# Editing a minibinder against a Streptomyces AraC family regulator

An arginine on a target loop stands out at this largely hydrophobic site, offering a positive charge alongside leucines, prolines and tryptophans. The target is an AraC family transcriptional regulator from Streptomyces, possibly a single domain of it, and the binder has 65 residues. Every structure and binding outcome here is a prediction, with no experimental measurement behind it.

Target sequence: MPTAPGSALIATTARFDAIVVPRMLGVAAMVELDRRAPTPCFFTKDHCALLVLPATGHHAIVDDDIDVHTGPDGWVALPPSHDVRWDTPPWLEGTATPRELLNGWQIRPVLEMAFRMSRSGAR

Starting binder: MTLEELKAEAGRVMSALGGDELDPSAVVLLPDDMTFEEAKAKAAEKRAEGKDNVVNIPVPKSELN

The two are predicted to dock like this:
Amino acid sequence: MPTAPGSALIATTARFDAIVVPRMLGVAAMVELDRRAPTPCFFTKDHCALLVLPATGHHAIVDDDIDVHTGPDGWVALPPSHDVRWDTPPWLEGTATPRELLNGWQIRPVLEMAFRMSRSGAR
Amino acid sequence: MTLEELKAEAGRVMSALGGDELDPSAVVLLPDDMTFEEAKAKAAEKRAEGKDNVVNIPVPKSELN
């Protein structure tokens, strides 16, 4: 089996929101969040998903390229789904202790900064 | 990764994100040829049972029996 058929995890977004952004903007945001409050996130080929408190992800929509998966009818593929990998898992390293999720309002300024830096040529 | 390892991983991930221990019945094995709309319908059935923190694992039909 190249990728085991049962490797996909497809989760409802009832208990968390997923803020999905373009991959390189996600990298920039993650670097800043790691300095402030490490936030669960995973990467796909083209995107990054930041996981936040439920029903709060819409506060972080600062650009048309941001998509938010939210609510009990929302879905997100989680690691170890094919081409989906944690960068920051939802627990503290080496423990079973969950990471606290931020409110989407706290993510907003980090994404605003990331978008400004990408357009101004700051790298 | 074995199915049992994947079910255990699903439990750990969903419990962390949901803020409490995941009900084992909220890990749902679905046929890997199930459509997205059929998967949504299964999740809605779990919500009607009071289980909103649901994770689906697509599996070959041979593993459903």

The binder's first helix lays Leu6, Val13 and Leu17 across nonpolar target residues, including Leu9, Phe16, Trp86 and Trp91. Its second strand pairs with the backbone of target Ile10 and Thr12. Binder Asp20 and Asp52 form salt bridges with the target's arginine, Arg15, while binder Arg47 pairs with target Asp73.

## p.Arg47Asn + p.Val54Thr

When p.Arg47Asn + p.Val54Thr is introduced, the predicted complex is weaker than with the starting design, which remains the running best. On the binder's second helix, the shorter, neutral Asn47 still hydrogen-bonds to the backbone of target Pro72, but gives up the packing there and the salt bridge to Asp73. Binder Thr54 keeps its strand pairing with target Thr12 but loses a further hydrogen bond to it. Either edit could be responsible.

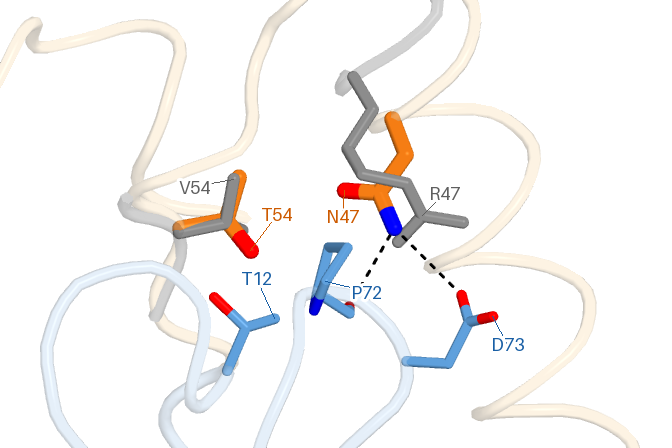
p.Arg47Asn + p.Val54Thr near target Thr12, Pro72 and Asp73, with old side chains gray, new ones orange and target residues blue. Each close-up shows one of several predicted models, with close polar atoms joined by dashes; the description keeps to bonds found in a majority of the models.

## p.Leu6Phe

As long as p.Leu6Phe is included, the binder is predicted to underperform the running best. Leucine rests against target Leu9 and Pro80, and phenylalanine also reaches Ser7 and Ala8. However, the binder shifts, its Arg47 loses the hydrogen bond to target Pro72, and its Asp52 stops packing against target Ala14 and Arg15. The larger ring seems to gain local contact at the expense of fit elsewhere.

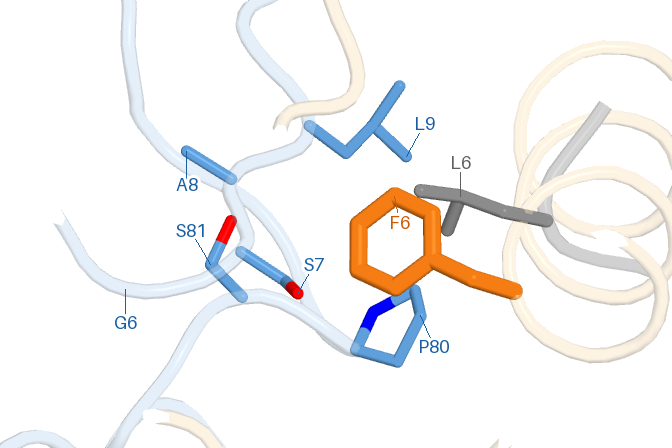
p.Leu6Phe beside target Ser7, Ala8, Leu9 and Pro80.

## p.Val13Leu + p.Asn53Lys

In the p.Val13Leu + p.Asn53Lys variant, predicted recognition of the target is far poorer than in the running best. Binder Val13 normally meets target Trp86 and Trp91, and binder Asn53 lies against target Arg15. The variant cannot be placed reliably, so explanations are tentative: leucine may fit the tryptophans badly, or lysine may repel the arginine.

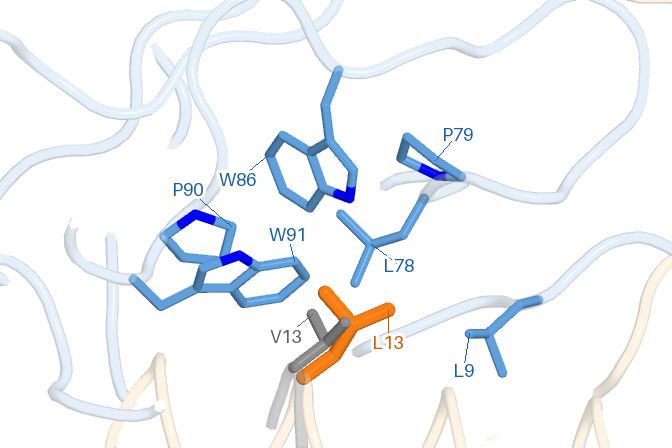
p.Val13Leu among target Leu9, Trp86, Pro90 and Trp91.

## p.Leu6Phe + p.Gly18Ala + p.Phe36Leu

The p.Leu6Phe + p.Gly18Ala + p.Phe36Leu variant is computed to bind less tightly than the running best. Binder Ala18, on the first helix, adds contact with target Arg15, while binder Leu36, on the second, loses a glancing touch on target Trp75. Binder Phe6 again spreads onto target Ser7 and Ala8, and the binder again moves, now losing the hydrogen bonds from its Val54 to target Thr12. The added edits fail to rescue the phenylalanine.

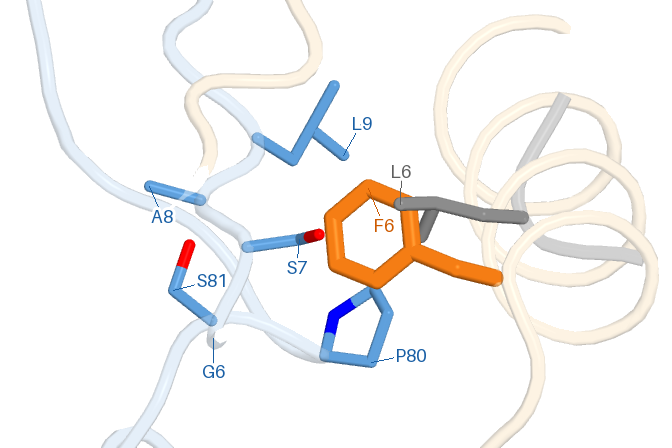
p.Leu6Phe with target Ser7, Ala8, Leu9 and Pro80.

## p.Leu6Glu + p.Val13Glu

If p.Leu6Glu + p.Val13Glu is introduced, the predicted verdict for binding is severe impairment. No dependable arrangement of the complex emerges. The original side chains cover target Leu9, Pro80, Trp86 and Trp91. Burying carboxylates there would strip them of water without supplying a countercharge, a likely reason for the loss.

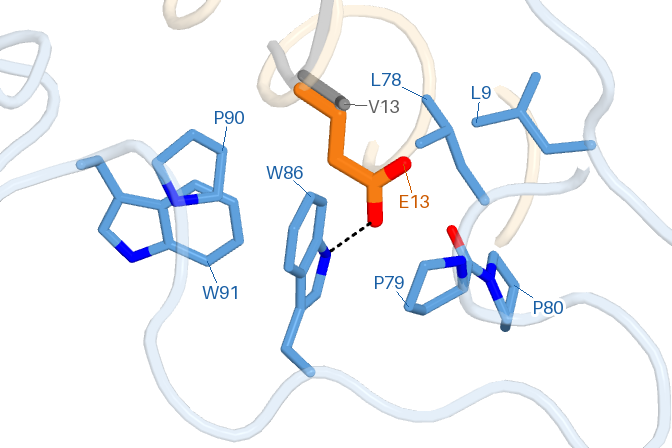
p.Val13Glu among target Leu9, Pro80, Trp86 and Trp91.

## p.Glu9Leu + p.Val55Leu

Given p.Glu9Leu + p.Val55Leu, the variant is expected to fall short of the running best. The new leucine at binder position 9 firms up a marginal contact with target Pro80, and binder Leu55 meets target Leu9 and Ala11 just as valine does. Yet binder Ile57 loses its packing against target Leu9, as does binder Asp52 against target Ala14 and Arg15. Extra bulk on the strand may unsettle its neighbours, though neither edit is tested alone.

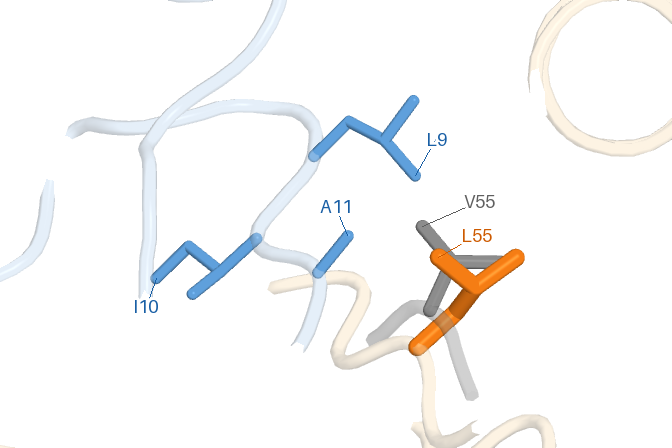
p.Val55Leu beside target Leu9, Ile10 and Ala11.

## p.Phe36Trp + p.Pro60Tyr

When p.Phe36Trp + p.Pro60Tyr is introduced, the modelled complex is much weaker, and its geometry becomes uncertain. Binder Phe36 only grazes target Trp75, and the binder's loop residue Pro60 has no consistent partner, so lost contacts explain little. A bulkier ring or a loop freed of proline might disturb the binder's own fold.

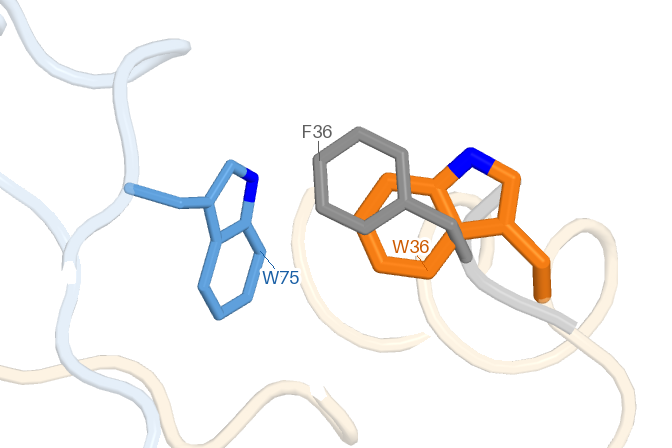
p.Phe36Trp near target Trp75, with the variant laid onto the earlier design's pose.

## p.Met1Gln

With p.Met1Gln included, the binder is predicted to underperform the running best by a wide margin. Its first residue merely brushes target Pro80, yet with the more polar glutamine there, it has no trustworthy position on the target. The contacts do not explain so large an effect.

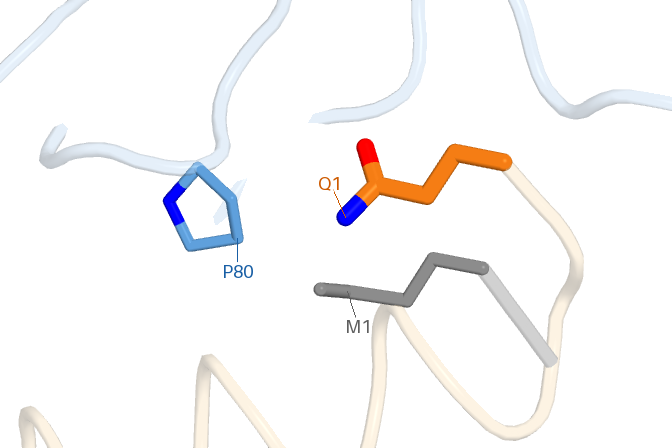
p.Met1Gln near target Pro80.

## p.Asp20Glu

In the p.Asp20Glu variant, predicted recognition of the target is improved over the running best. Both acids form a salt bridge from this binder loop to target Arg15. Glutamate keeps the charge and adds a methylene, which may let it reach the arginine with less strain. The edit is carried forward into the new running best.

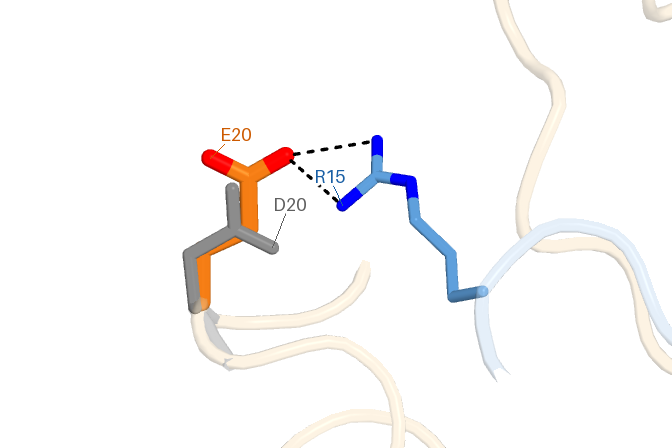
p.Asp20Glu beside target Arg15.

## p.Lys7Asp + p.Asp52Ser + p.Asn56Glu

The p.Lys7Asp + p.Asp52Ser + p.Asn56Glu variant is computed to bind far less tightly than the running best, with no reliable placement. Binder Lys7 has no lasting target contact, and binder Asn56 pairs with target Ile10 through its backbone. Binder Asp52 does more, hydrogen-bonding to target Thr12, touching Ala14 and bridging to Arg15. Removing its charge is a plausible cause, but the other edits may contribute.

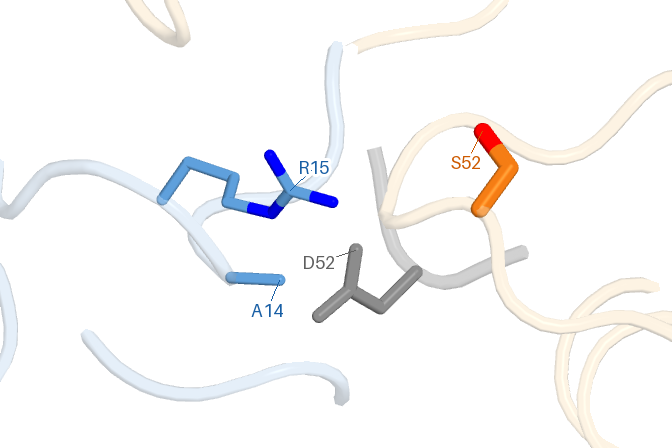
p.Asp52Ser near target Ala14 and Arg15, with the variant laid onto the earlier design's pose.

## p.Asn53Gln

If p.Asn53Gln is introduced, the predicted verdict is impairment. The longer amide still lies against target Arg15, and the differences appear elsewhere. Binder Ala43 and Asn56 gain contact with target Trp75, while binder Pro58 parts from target Thr3 and Ile10. Lengthening this loop residue may alter how the following strand sits.

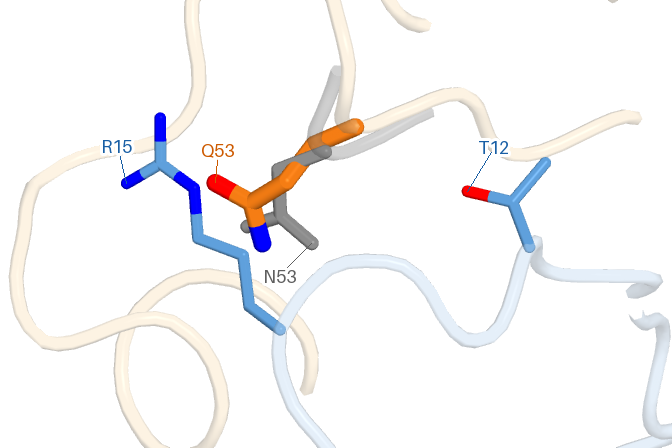
p.Asn53Gln beside target Thr12 and Arg15.

## p.Asn53His + p.Val55Ala + p.Asn56Ile

Given p.Asn53His + p.Val55Ala + p.Asn56Ile, the variant is expected to surpass the running best. Binder His53 reaches target Phe16 as well as Arg15, both suitable partners for a flat ring. Binder Ala55 retains only light contact with target Leu9, and binder Ile56, a good strand former, preserves the backbone pairing with target Ile10.

Some contacts disappear, including the hydrogen bond from binder Gly18 to target Arg15. Ring packing and a steadier strand may outweigh these losses, but the credit cannot be divided. All three edits join the running best.

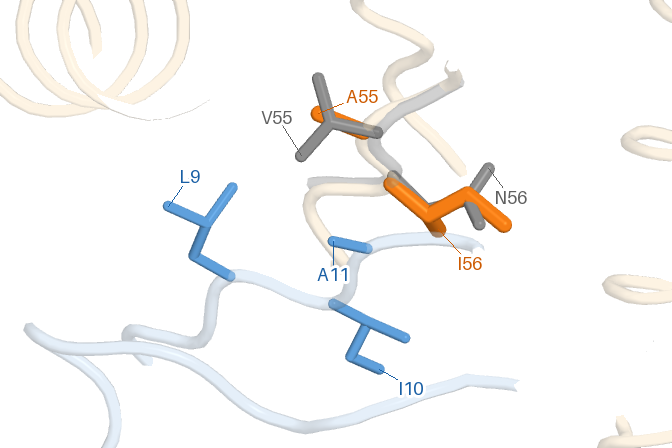
p.Val55Ala + p.Asn56Ile along target Leu9, Ile10 and Ala11.

## p.Leu6Met + p.Glu20Lys + p.Pro58Phe

When p.Leu6Met + p.Glu20Lys + p.Pro58Phe is introduced, the predicted complex is weaker than with the running best. Binder Phe58 has the backbone NH that proline lacks, and it gains a backbone hydrogen bond with target Ala8 and contact with Ile10. However, binder Met6 keeps target Pro80 but loses Ser7, and binder Lys20 forfeits the salt bridge to target Arg15. The charge reversal plausibly outweighs the longer strand pairing.

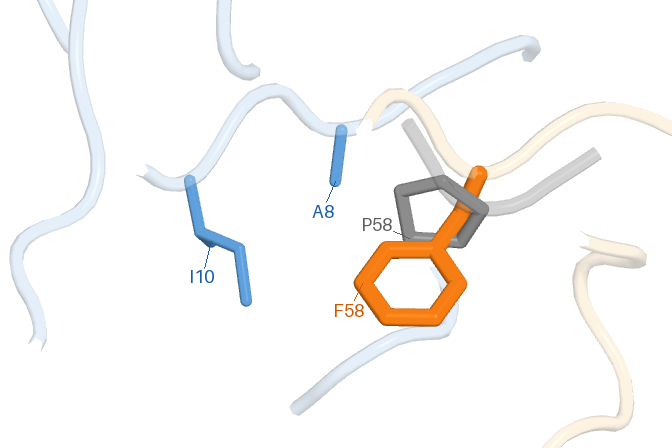
p.Pro58Phe beside target Ala8 and Ile10.

## p.Arg12Pro + p.Phe36Tyr + p.Asp52Glu

With p.Arg12Pro + p.Phe36Tyr + p.Asp52Glu included, the binder is expected to trail the running best badly. Binder Pro12 still touches target Trp91, but proline tends to disrupt a helix. Binder Tyr36 meets target Pro5 instead of Trp75, and the whole binder moves. Its Glu52 maintains a salt bridge to target Arg15, but its Glu20 loses one, and its Met14 leaves target Ala11. Helix distortion is one possible cause.

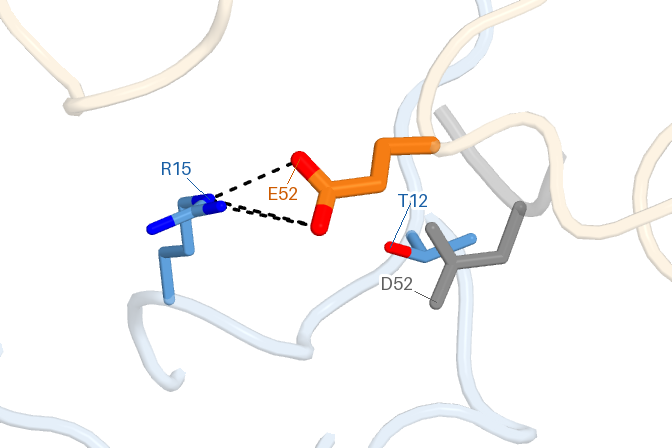
p.Asp52Glu near target Thr12 and Arg15, with the old binder laid onto the new pose.

## p.Lys7Leu + p.Val13Ile

In the p.Lys7Leu + p.Val13Ile variant, computed recognition is improved over the running best. Binder Ile13 holds target Trp86 and Trp91 and adds Leu9. Isoleucine extends valine by one carbon while keeping its beta branch, which may explain the contrast with the earlier variant carrying leucine here. Binder position 7 has no steady partner before or after, though leucine could help by stabilizing the helix. Both edits are kept.

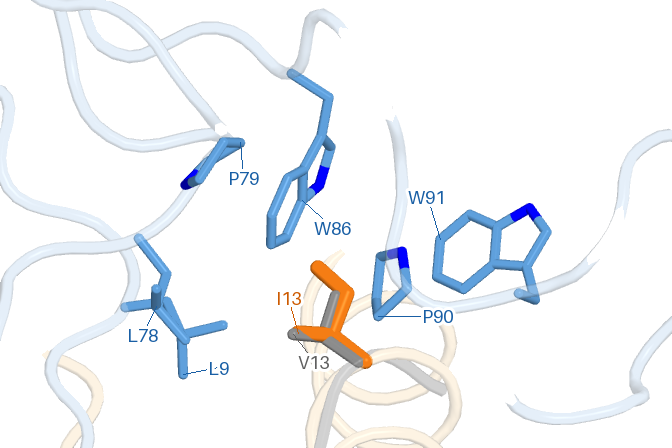
p.Val13Ile among target Leu9, Trp86, Pro90 and Trp91.

## p.Glu9Met + p.Ile13Phe + p.Ile57Phe

The p.Glu9Met + p.Ile13Phe + p.Ile57Phe variant is predicted to bind far less tightly than the running best, and its placement is unresolved. Binder Glu9 and Ile57 only skim the target, whereas binder Ile13 nestles among target Leu9, Trp86 and Trp91. Phenylalanine may overfill that space, although its effect is not isolated.

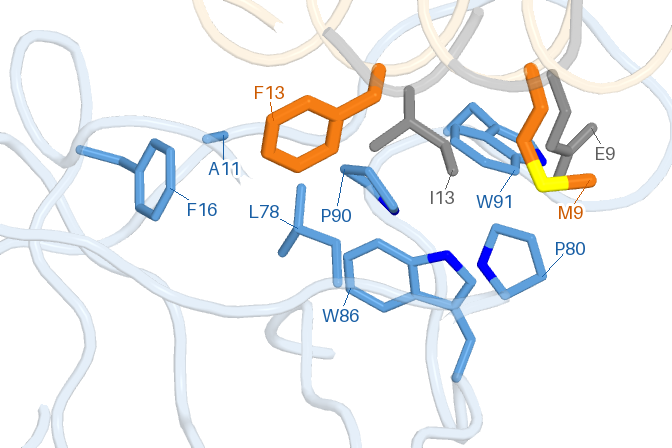
p.Glu9Met + p.Ile13Phe near target Phe16, Pro80, Trp86 and Trp91.

## What this target wants from a binder

The best design overall carries p.Lys7Leu + p.Val13Ile + p.Asp20Glu + p.Asn53His + p.Val55Ala + p.Asn56Ile. It is predicted to bind far better than the start, with a confidently modelled interface.

Final binder: MTLEELLAEAGRIMSALGGEELDPSAVVLLPDDMTFEEAKAKAAEKRAEGKDHVAIIPVPKSELN

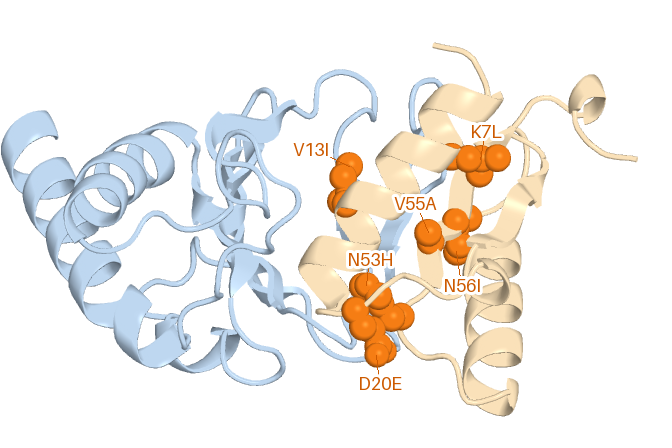
The final complex, with the target pale blue, the binder pale orange and side chains that differ from the start as orange spheres.

The predictions favor an aliphatic face on the binder's first helix: Leu6 against target Pro80, Ile13 against target Leu9, Trp86 and Trp91, and Leu17 against target Phe16, Leu51 and Pro90. Around target Arg15, they favor the binder acids Glu20 and Asp52, with the ring of His53 alongside. They also favor preserving the backbone pairing of binder Val54 and Ile56 with target Thr12 and Ile10, a small residue at binder position 55, and the salt bridge from binder Arg47 to target Asp73. Of the retained edits, only p.Asp20Glu is supported on its own.

Single edits argue against phenylalanine at binder position 6 and glutamine at positions 1 and 53. Combined edits suggest avoiding charge on the hydrophobic face, lysine near target Arg15, proline within the first helix, and leucine or phenylalanine at binder position 13. Throughout, the predictions favor side chains that fit the existing arrangement over those that gain contacts while displacing the binder.